# Nanobody changes against a helix-hairpin-helix protein

The target was a helix-hairpin-helix DNA-binding motif class 1 domain-containing protein from Pseudomonadota.

Target sequence: MASTRERASTREKTSTTNKAPTKKTLKAVKVNQATWQELAQSLPGIGEKRARAIVDYRKKNGKFKKADDLLNIPGIGEKILREMKPYLKI

Starting nanobody, numbered sequentially: QVQLQESGGGLVQAGGSLRLSCAASGSTSGIFYMGWYRQAPGKEREQVAGISRRGSTLYADSVKGRFTISRDNDTVYLQMNSLKPEDTAVYYCAARAPRGPDSDDYDEYWGQGTQVTVSS

Folding the sequences together gives this model.
């Protein structure tokens, strides 16, 4: 095995384990406990900006009790809430 | 296209009560959220309470148990009990409505504000 092949293998190893957020994988998420990265990964229509807004809002204003409480968050309207609602665990 | 008219502010002694009203007029059928915000001198505007079209409510921790938001059609109320000097602020009503049918975006409308002053 030449050093050139090891170099190519080494480059490929650096690409995967430390990146966040990863690809979107829609799944149920505990909205009061999840990190912004988990929210962005798990919820449709929720990227980094909206995910950070959810976390920041709950830190300032306390835990959510119902899915509709998320309408209080800037950037989250009715359509986005409707689409993410099946994946929200309160 | 939505106008918000606030009323009910004023001067009150600590421990007292006030009831704020916010009437929405204009193109109100799409409003899905109304809320109350406040801003004290030298501080950032903060949400106090919100209510969705379906009646779901949220309160800031600083006002839980003392303030109650409610709605009657296109009018939203904030009942403020056990008022403290730190509740002194200009209170603003806000409403959100979608920009179009099935839109991801919304417009946000604001009232002019009403002063609440709580003296010791």
């Amino acid at each position: 095995m030449a050093s050139t092949r090891e170099r190519a293998s080494t480059r490929e190893k650096t690409s995967t384990t430390n990146k966040a957020p990863t690809k979107k994988t829609l799944k149920a998420v505990k909205v009061n406990q999840a990190t912004w990265q988990e929210l962005a990964q798990s919820l449709p229509g929720i990227g980094e900006k909206r995910a950070r807004a959810i976390v920041d809002y709950r830190k300032k204003n306390g835990k959510f009790k119902k899915a509709d409480d998320l309408l209080n968050i800037p950037g989250i309207g009715e359509k986005i809430l409707r689409e993410m609602k099946p994946y929200l665990k309160i | 296209q939505v106008q918000l008219q606030e009323s009910g502010g004023g001067l009150v002694q600590a421990g007292g009560s006030l009831r704020l009203s916010c009437a929405a007029s204009g193109s109100t059928s799409g409003i899905f959220y109304m809320g109350w915000y406040r801003q004290a001198p030298g501080k950032e505007r903060e949400q106090v309470a919100g209510i969705s079209r379906r009646g779901s409510t949220l309160y800031a921790d600083s006002v839980k148990g003392r303030f109650t938001i409610s709605r009657d059609n296109d009018t939203v109320y904030l009942q403020m009990n056990s008022l403290k000097p730190e509740d002194t602020a200009v209170y603003y009503c806000a409403a959100r409505a979608p920009r179009g049918p099935d839109s991801d975006d919304y417009d946000e409308y604001w009232g002019q504000g009403t002063q609440v002053t709580v003296s010791s």

All structures and binding changes below came from computational prediction, with nothing measured.

## Trial 1: L58I

L58I, in the binder's CDR2, was predicted to be harmless but no help. Leucine had rested against target Y57, D69 and N72, and isoleucine kept Y57 and N72 while losing D69. The two similar hydrophobic side chains seemed interchangeable here, and the starting design remained the incumbent.

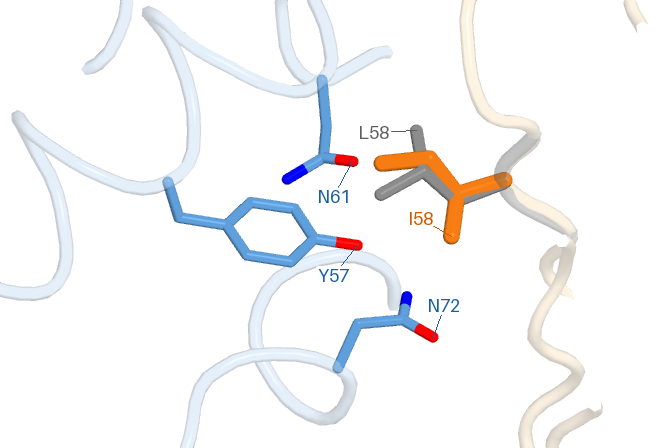
L58I near target Y57, N61 and N72, with the old binder laid onto the new pose (old side chain gray, new orange, target residues blue). Throughout, dashed lines are the polar contacts of just the one model drawn; some don't hold up in repeat predictions, and the text doesn't count them.

## Trial 2: F32Y/Y33N

Together, the CDR1 changes F32Y/Y33N were predicted to diminish binding. Binder F32 had packed against target L71, G77 and E78, and binder Y33 against target N72. The variant could not be placed reliably. Either the added hydroxyl at 32 or the lost ring at 33 could have been responsible, and neither change was kept.

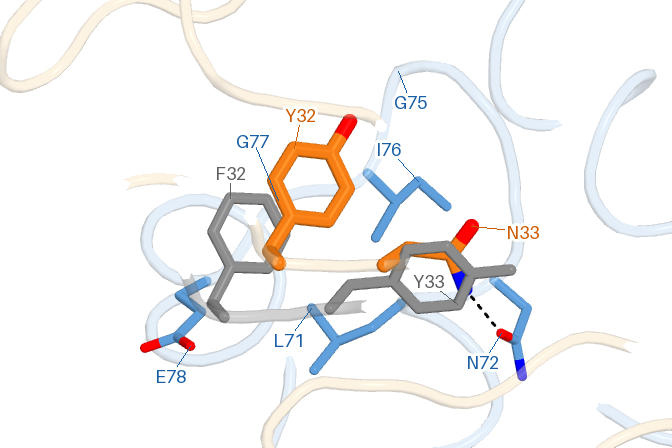
F32Y/Y33N beside target L71, N72, G77 and E78.

## Trial 3: F32W

F32W was predicted to be harmful and was dropped. No dependable pose emerged to show the tryptophan's contacts. The patch formed by target L71, G77 and E78 may have suited a phenyl ring better than a bulkier indole.

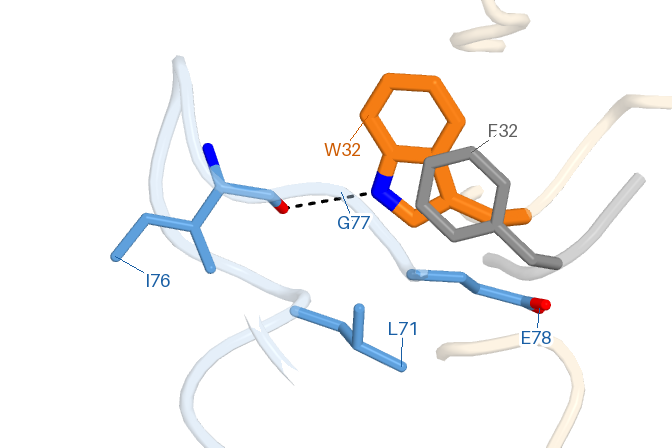
F32W with target L71, I76, G77 and E78.

## Trial 4: Y106K

In CDR3, Y106K was predicted to diminish binding, so the incumbent stayed. Tyrosine had lain against target G75 and hydrogen-bonded to its backbone, whereas the lysine variant's placement was uncertain. Glycine leaves the backbone exposed, and a flat ring probably covered it better than a flexible, charged chain.

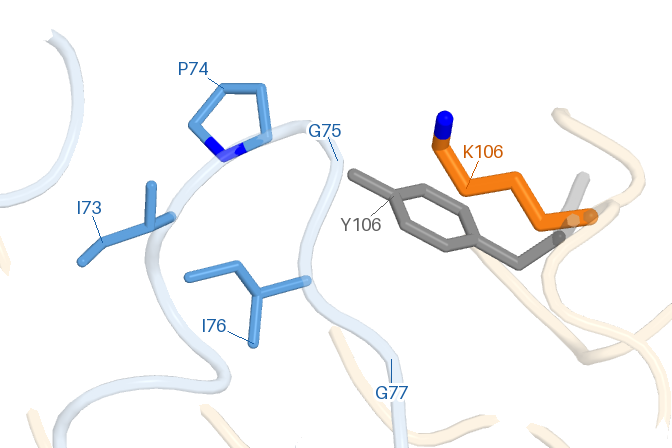
Y106K next to target P74, G75 and G77.

## Trial 5: Y33K

The prediction for Y33K was harmful too. It removed the ring that had leaned on target N72, and the model found no convincing arrangement for the complex. Lysine can donate hydrogen bonds, but that apparently did not replace a flat packing surface. Tyrosine stayed.

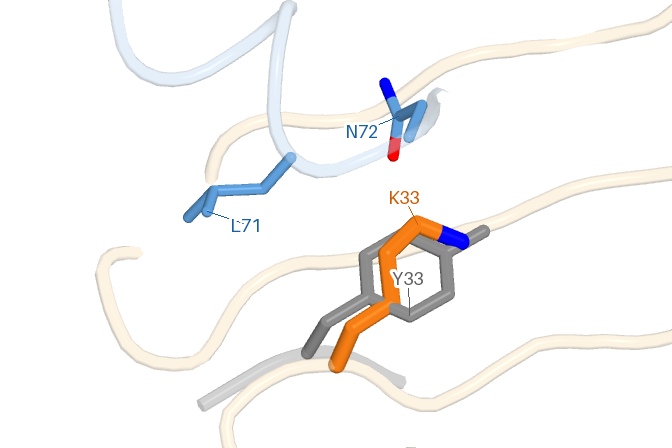
Y33K near target L71 and N72.

## Trial 6: Y106A

Y106A was predicted to diminish binding and was discarded. Alanine had neither the ring nor the hydroxyl available to tyrosine at target G75, and the pose was again unreliable. Since a small neutral residue also fared worse, lysine's charge was unlikely to be the whole problem in trial 4.

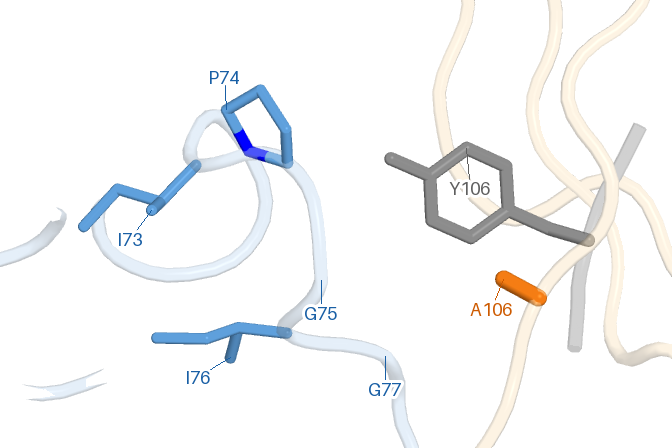
Y106A facing the target segment from I73 to G77.

## Trial 7: Y33H

Y33H was predicted to boost binding and became the incumbent. Tyrosine had only packed against target N72, while histidine both packed there and formed a hydrogen bond. Imidazole combines a flat face with nitrogens that can pair with an asparagine amide, which plausibly explained its advantage over both tyrosine and lysine.

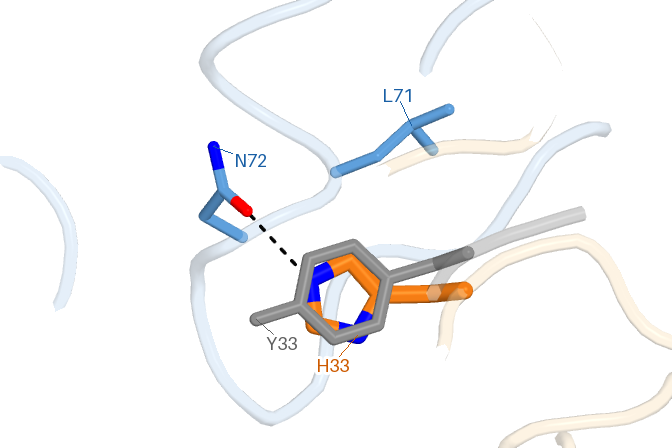
Y33H alongside target L71 and N72.

## Trial 8: R53Y

The CDR2 change R53Y was predicted to be harmful. Arginine had only grazed target E78, whereas tyrosine packed against L71 and E78 and hydrogen-bonded to E78. Those added contacts did not explain the result, though losing a positive charge near the glutamate might have mattered. Arginine was retained.

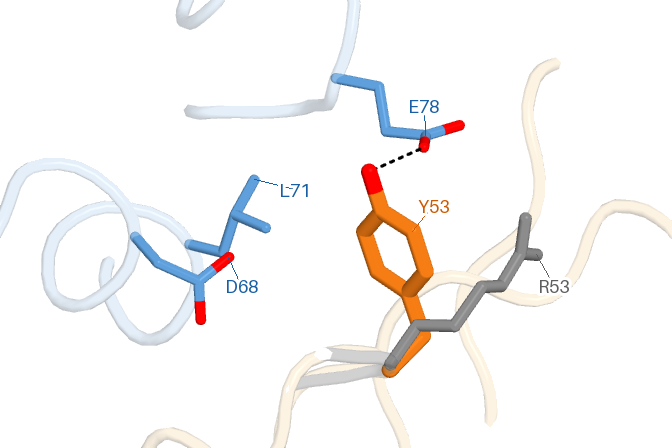
R53Y among target D68, L71 and E78.

## Trial 9: R96P

R96P, near the start of CDR3, was predicted to diminish binding sharply and was rejected. Arginine had hydrogen-bonded to the backbone of target L71, and the variant had no trustworthy pose. Proline cannot donate that bond and also restricts the binder's backbone, so either effect could have contributed.

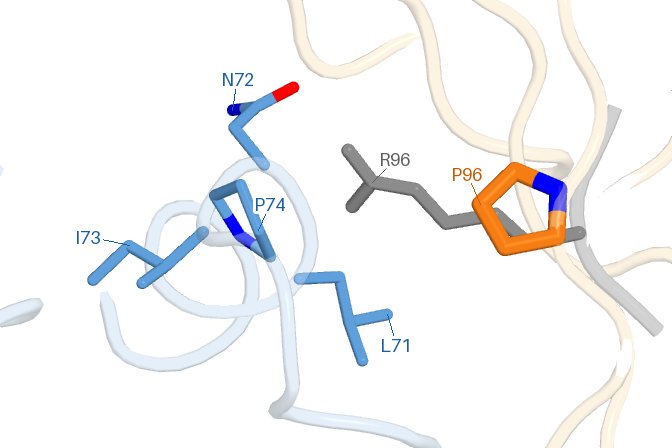
R96P laid onto the earlier design's pose, near target L71, N72 and I73.

## Trial 10: S52T

S52T, in CDR2, was predicted to be helpful and joined Y33H in the incumbent. Serine had hydrogen-bonded to target D68 and packed against L71. Threonine preserved both interactions and added packing against D68, suggesting that its extra methyl filled a little spare room. The gain came despite the loss of a backbone hydrogen bond between binder D102 and target K79.

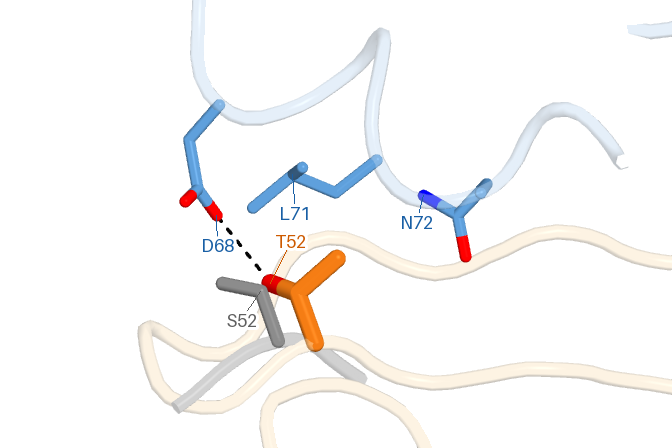
S52T with target D68, L71 and N72.

## Trial 11: L58I/R99V

The pair L58I/R99V was predicted to boost binding, and both changes were carried forward. Binder residue 58 now touched target Y57, N61 and N72, whether leucine or isoleucine. In CDR3, R99 had lacked a consistent partner, but valine packed against target R7. Removing a positive charge near that arginine may have eased the approach.

Elsewhere, backbone hydrogen bonds appeared from binder L4, D102 and D104 to target S3, K79 and T10, respectively, while D104 lost its packing against target I80. The earlier neutral result for L58I pointed toward R99V, but valine was never tested alone, so the credit belonged to the pair.

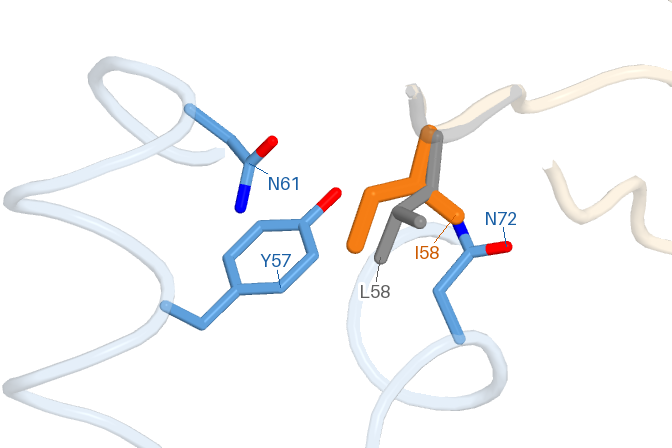
L58I near target Y57, N61 and N72, with the old binder laid onto the new pose.

## Trial 12: E108D

Though conservative, E108D in CDR3 was predicted to be harmful and was not kept. Glutamate had formed a backbone-to-backbone hydrogen bond with target E6, while aspartate held no lasting contact. Binder D104 also lost its packing and salt bridge with target R11, and binder D105 its packing against S9. Aspartate generally favors extended strands less than glutamate does, so it may have loosened the pairing along this stretch.

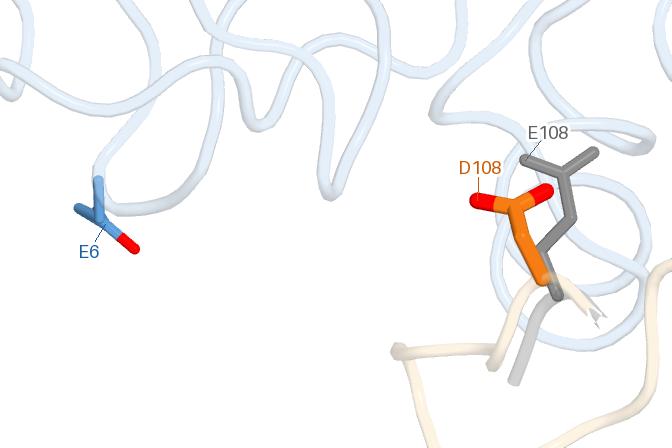
E108D beside target E6.

## Trial 13: S56A

A large drop in binding was predicted for S56A in CDR2. Serine had hydrogen-bonded to target D69 and N72 and packed against D69. Without it, the complex could not be modelled with confidence. Alanine differs only in lacking the hydroxyl, which suggested that those polar contacts were important. The incumbent stood.

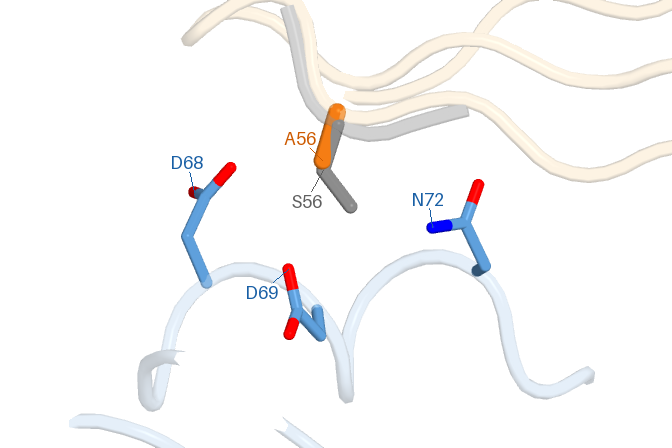
S56A laid onto the earlier design's pose, with target D68, D69 and N72.

## Trial 14: G50L

G50L, also in CDR2, was predicted to be very harmful and was dropped. Glycine had made only glancing contact with target N72, and the variant gave no reliable pose. A leucine side chain probably crowded the space where binder H33, S56 and I58 already met that asparagine.

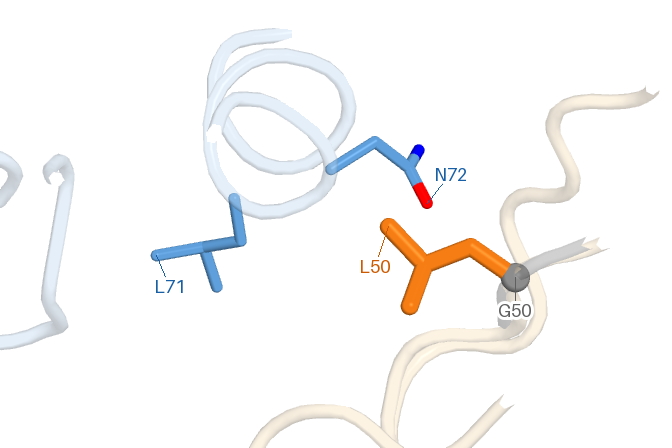
G50L laid onto the earlier design's pose, near target L71 and N72.

## Trial 15: R96G

R96G was predicted to diminish binding greatly, leaving the incumbent in place. Glycine removed the side chain that had reached the backbone of target L71, and the binder's position became uncertain. With a flexible residue faring as poorly as rigid proline, the missing arginine looked like the common cause.

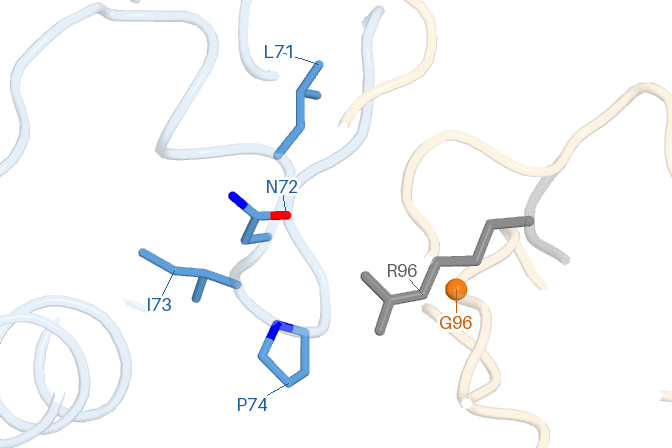
R96G near target L71, N72, I73 and P74.

## Trial 16: T52R/S103A

The combination T52R/S103A was predicted to be strongly harmful, and neither change was adopted. Binder T52 had fitted against target D68 and L71, hydrogen-bonding to D68, while S103 in CDR3 had merely brushed target K79. No credible pose remained. Arginine might have been too large despite the nearby negative charge, but the two changes were not separated.

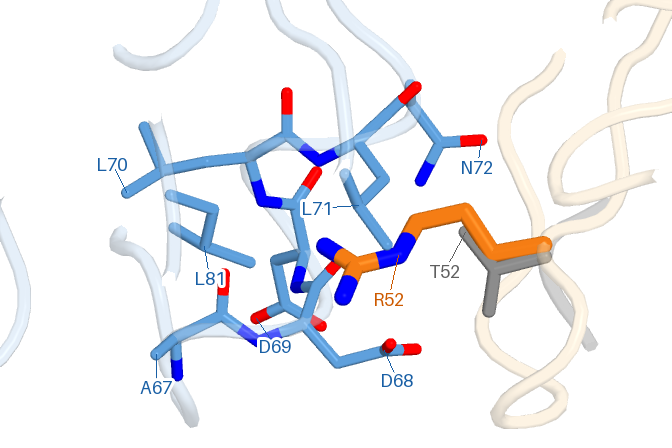
T52R laid onto the earlier design's pose, near target D68, L71 and N72.

## Trial 17: Y106D

Y106D was predicted to diminish binding and was set aside. By now, tyrosine paired backbone-to-backbone with target A8, packed against A8, T10, G75 and G77, and hydrogen-bonded to the G75 backbone. Aspartate kept only the A8 backbone bond and the T10 packing.

Binder R96 gained a hydrogen bond to the backbone of target I76, while binder D107 lost its packing against R7. As with lysine and alanine, the likely cost was losing tyrosine's hold on the G75 loop.

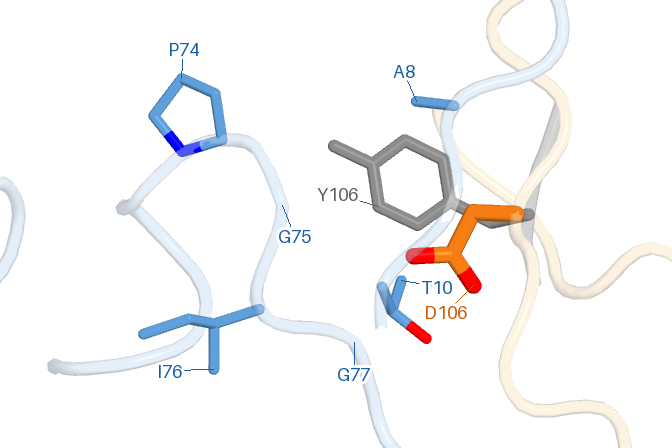
Y106D with target A8, T10, G75 and G77.

## Trial 18: R96Q

For R96Q, the model predicted a steep decline in binding, and the incumbent was retained. Arginine's hydrogen bond to the target L71 backbone gave way to an unresolved pose. Glutamine can donate hydrogen bonds but is shorter and neutral, so the site seemed to need arginine's reach, its charge or both.

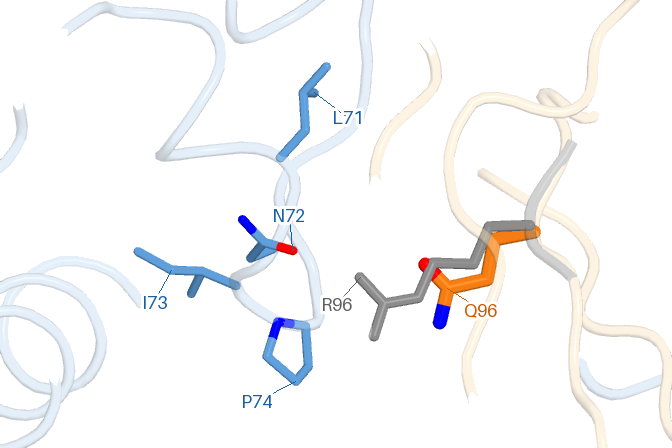
R96Q laid onto the earlier design's pose, near target L71, N72 and I73.

## The final design

The best design carried Y33H/S52T/L58I/R99V. It was predicted to bind far better than the starting nanobody, although its modelled interface was only moderately confident.

Final sequence: QVQLQESGGGLVQAGGSLRLSCAASGSTSGIFHMGWYRQAPGKEREQVAGITRRGSTIYADSVKGRFTISRDNDTVYLQMNSLKPEDTAVYYCAARAPVGPDSDDYDEYWGQGTQVTVSS

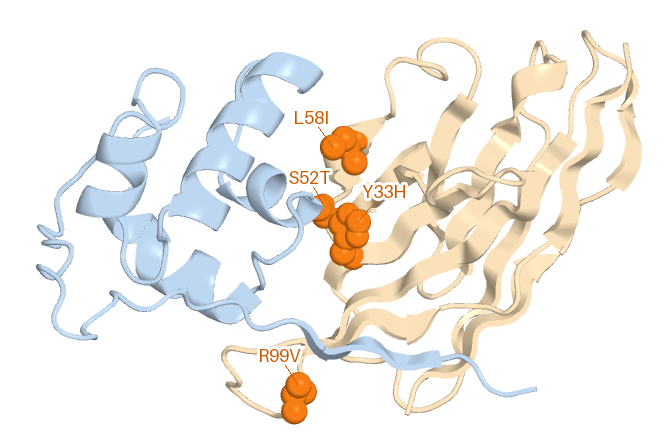
The final complex, with the target pale blue, the binder pale orange and the side chains changed from the start as orange spheres.

## What the predictions favored

Around target D68, D69, L71 and N72, the predictions favored closely fitting hydrogen-bond partners: histidine at binder 33, threonine at 52, serine at 56 and the long arginine at 96. Binder 50 did better as glycine than as leucine, and 58 accepted either leucine or isoleucine. Phenylalanine at binder 32 suited target L71, G77 and E78, while tyrosine at 106 covered the G75 loop. Binder R53 ended in a salt bridge with target E78.

Along the target's N-terminal stretch, the preferred CDR3 offered backbone pairing through Y106 and E108, with V99 against target R7. Acidic binder residues met basic target ones: D102 with K79 and R82, D104 with R11 and K79, and D107 with R5 and R7. Those aspartates were never changed, so their importance was inferred from contacts alone.

The predictions argued most strongly against replacing binder R96, removing the hydroxyl at 56, adding bulk at 50 or combining T52R with S103A. They also disfavored enlarging F32, giving up the ring at 33 or 106, swapping R53 for tyrosine and shortening E108.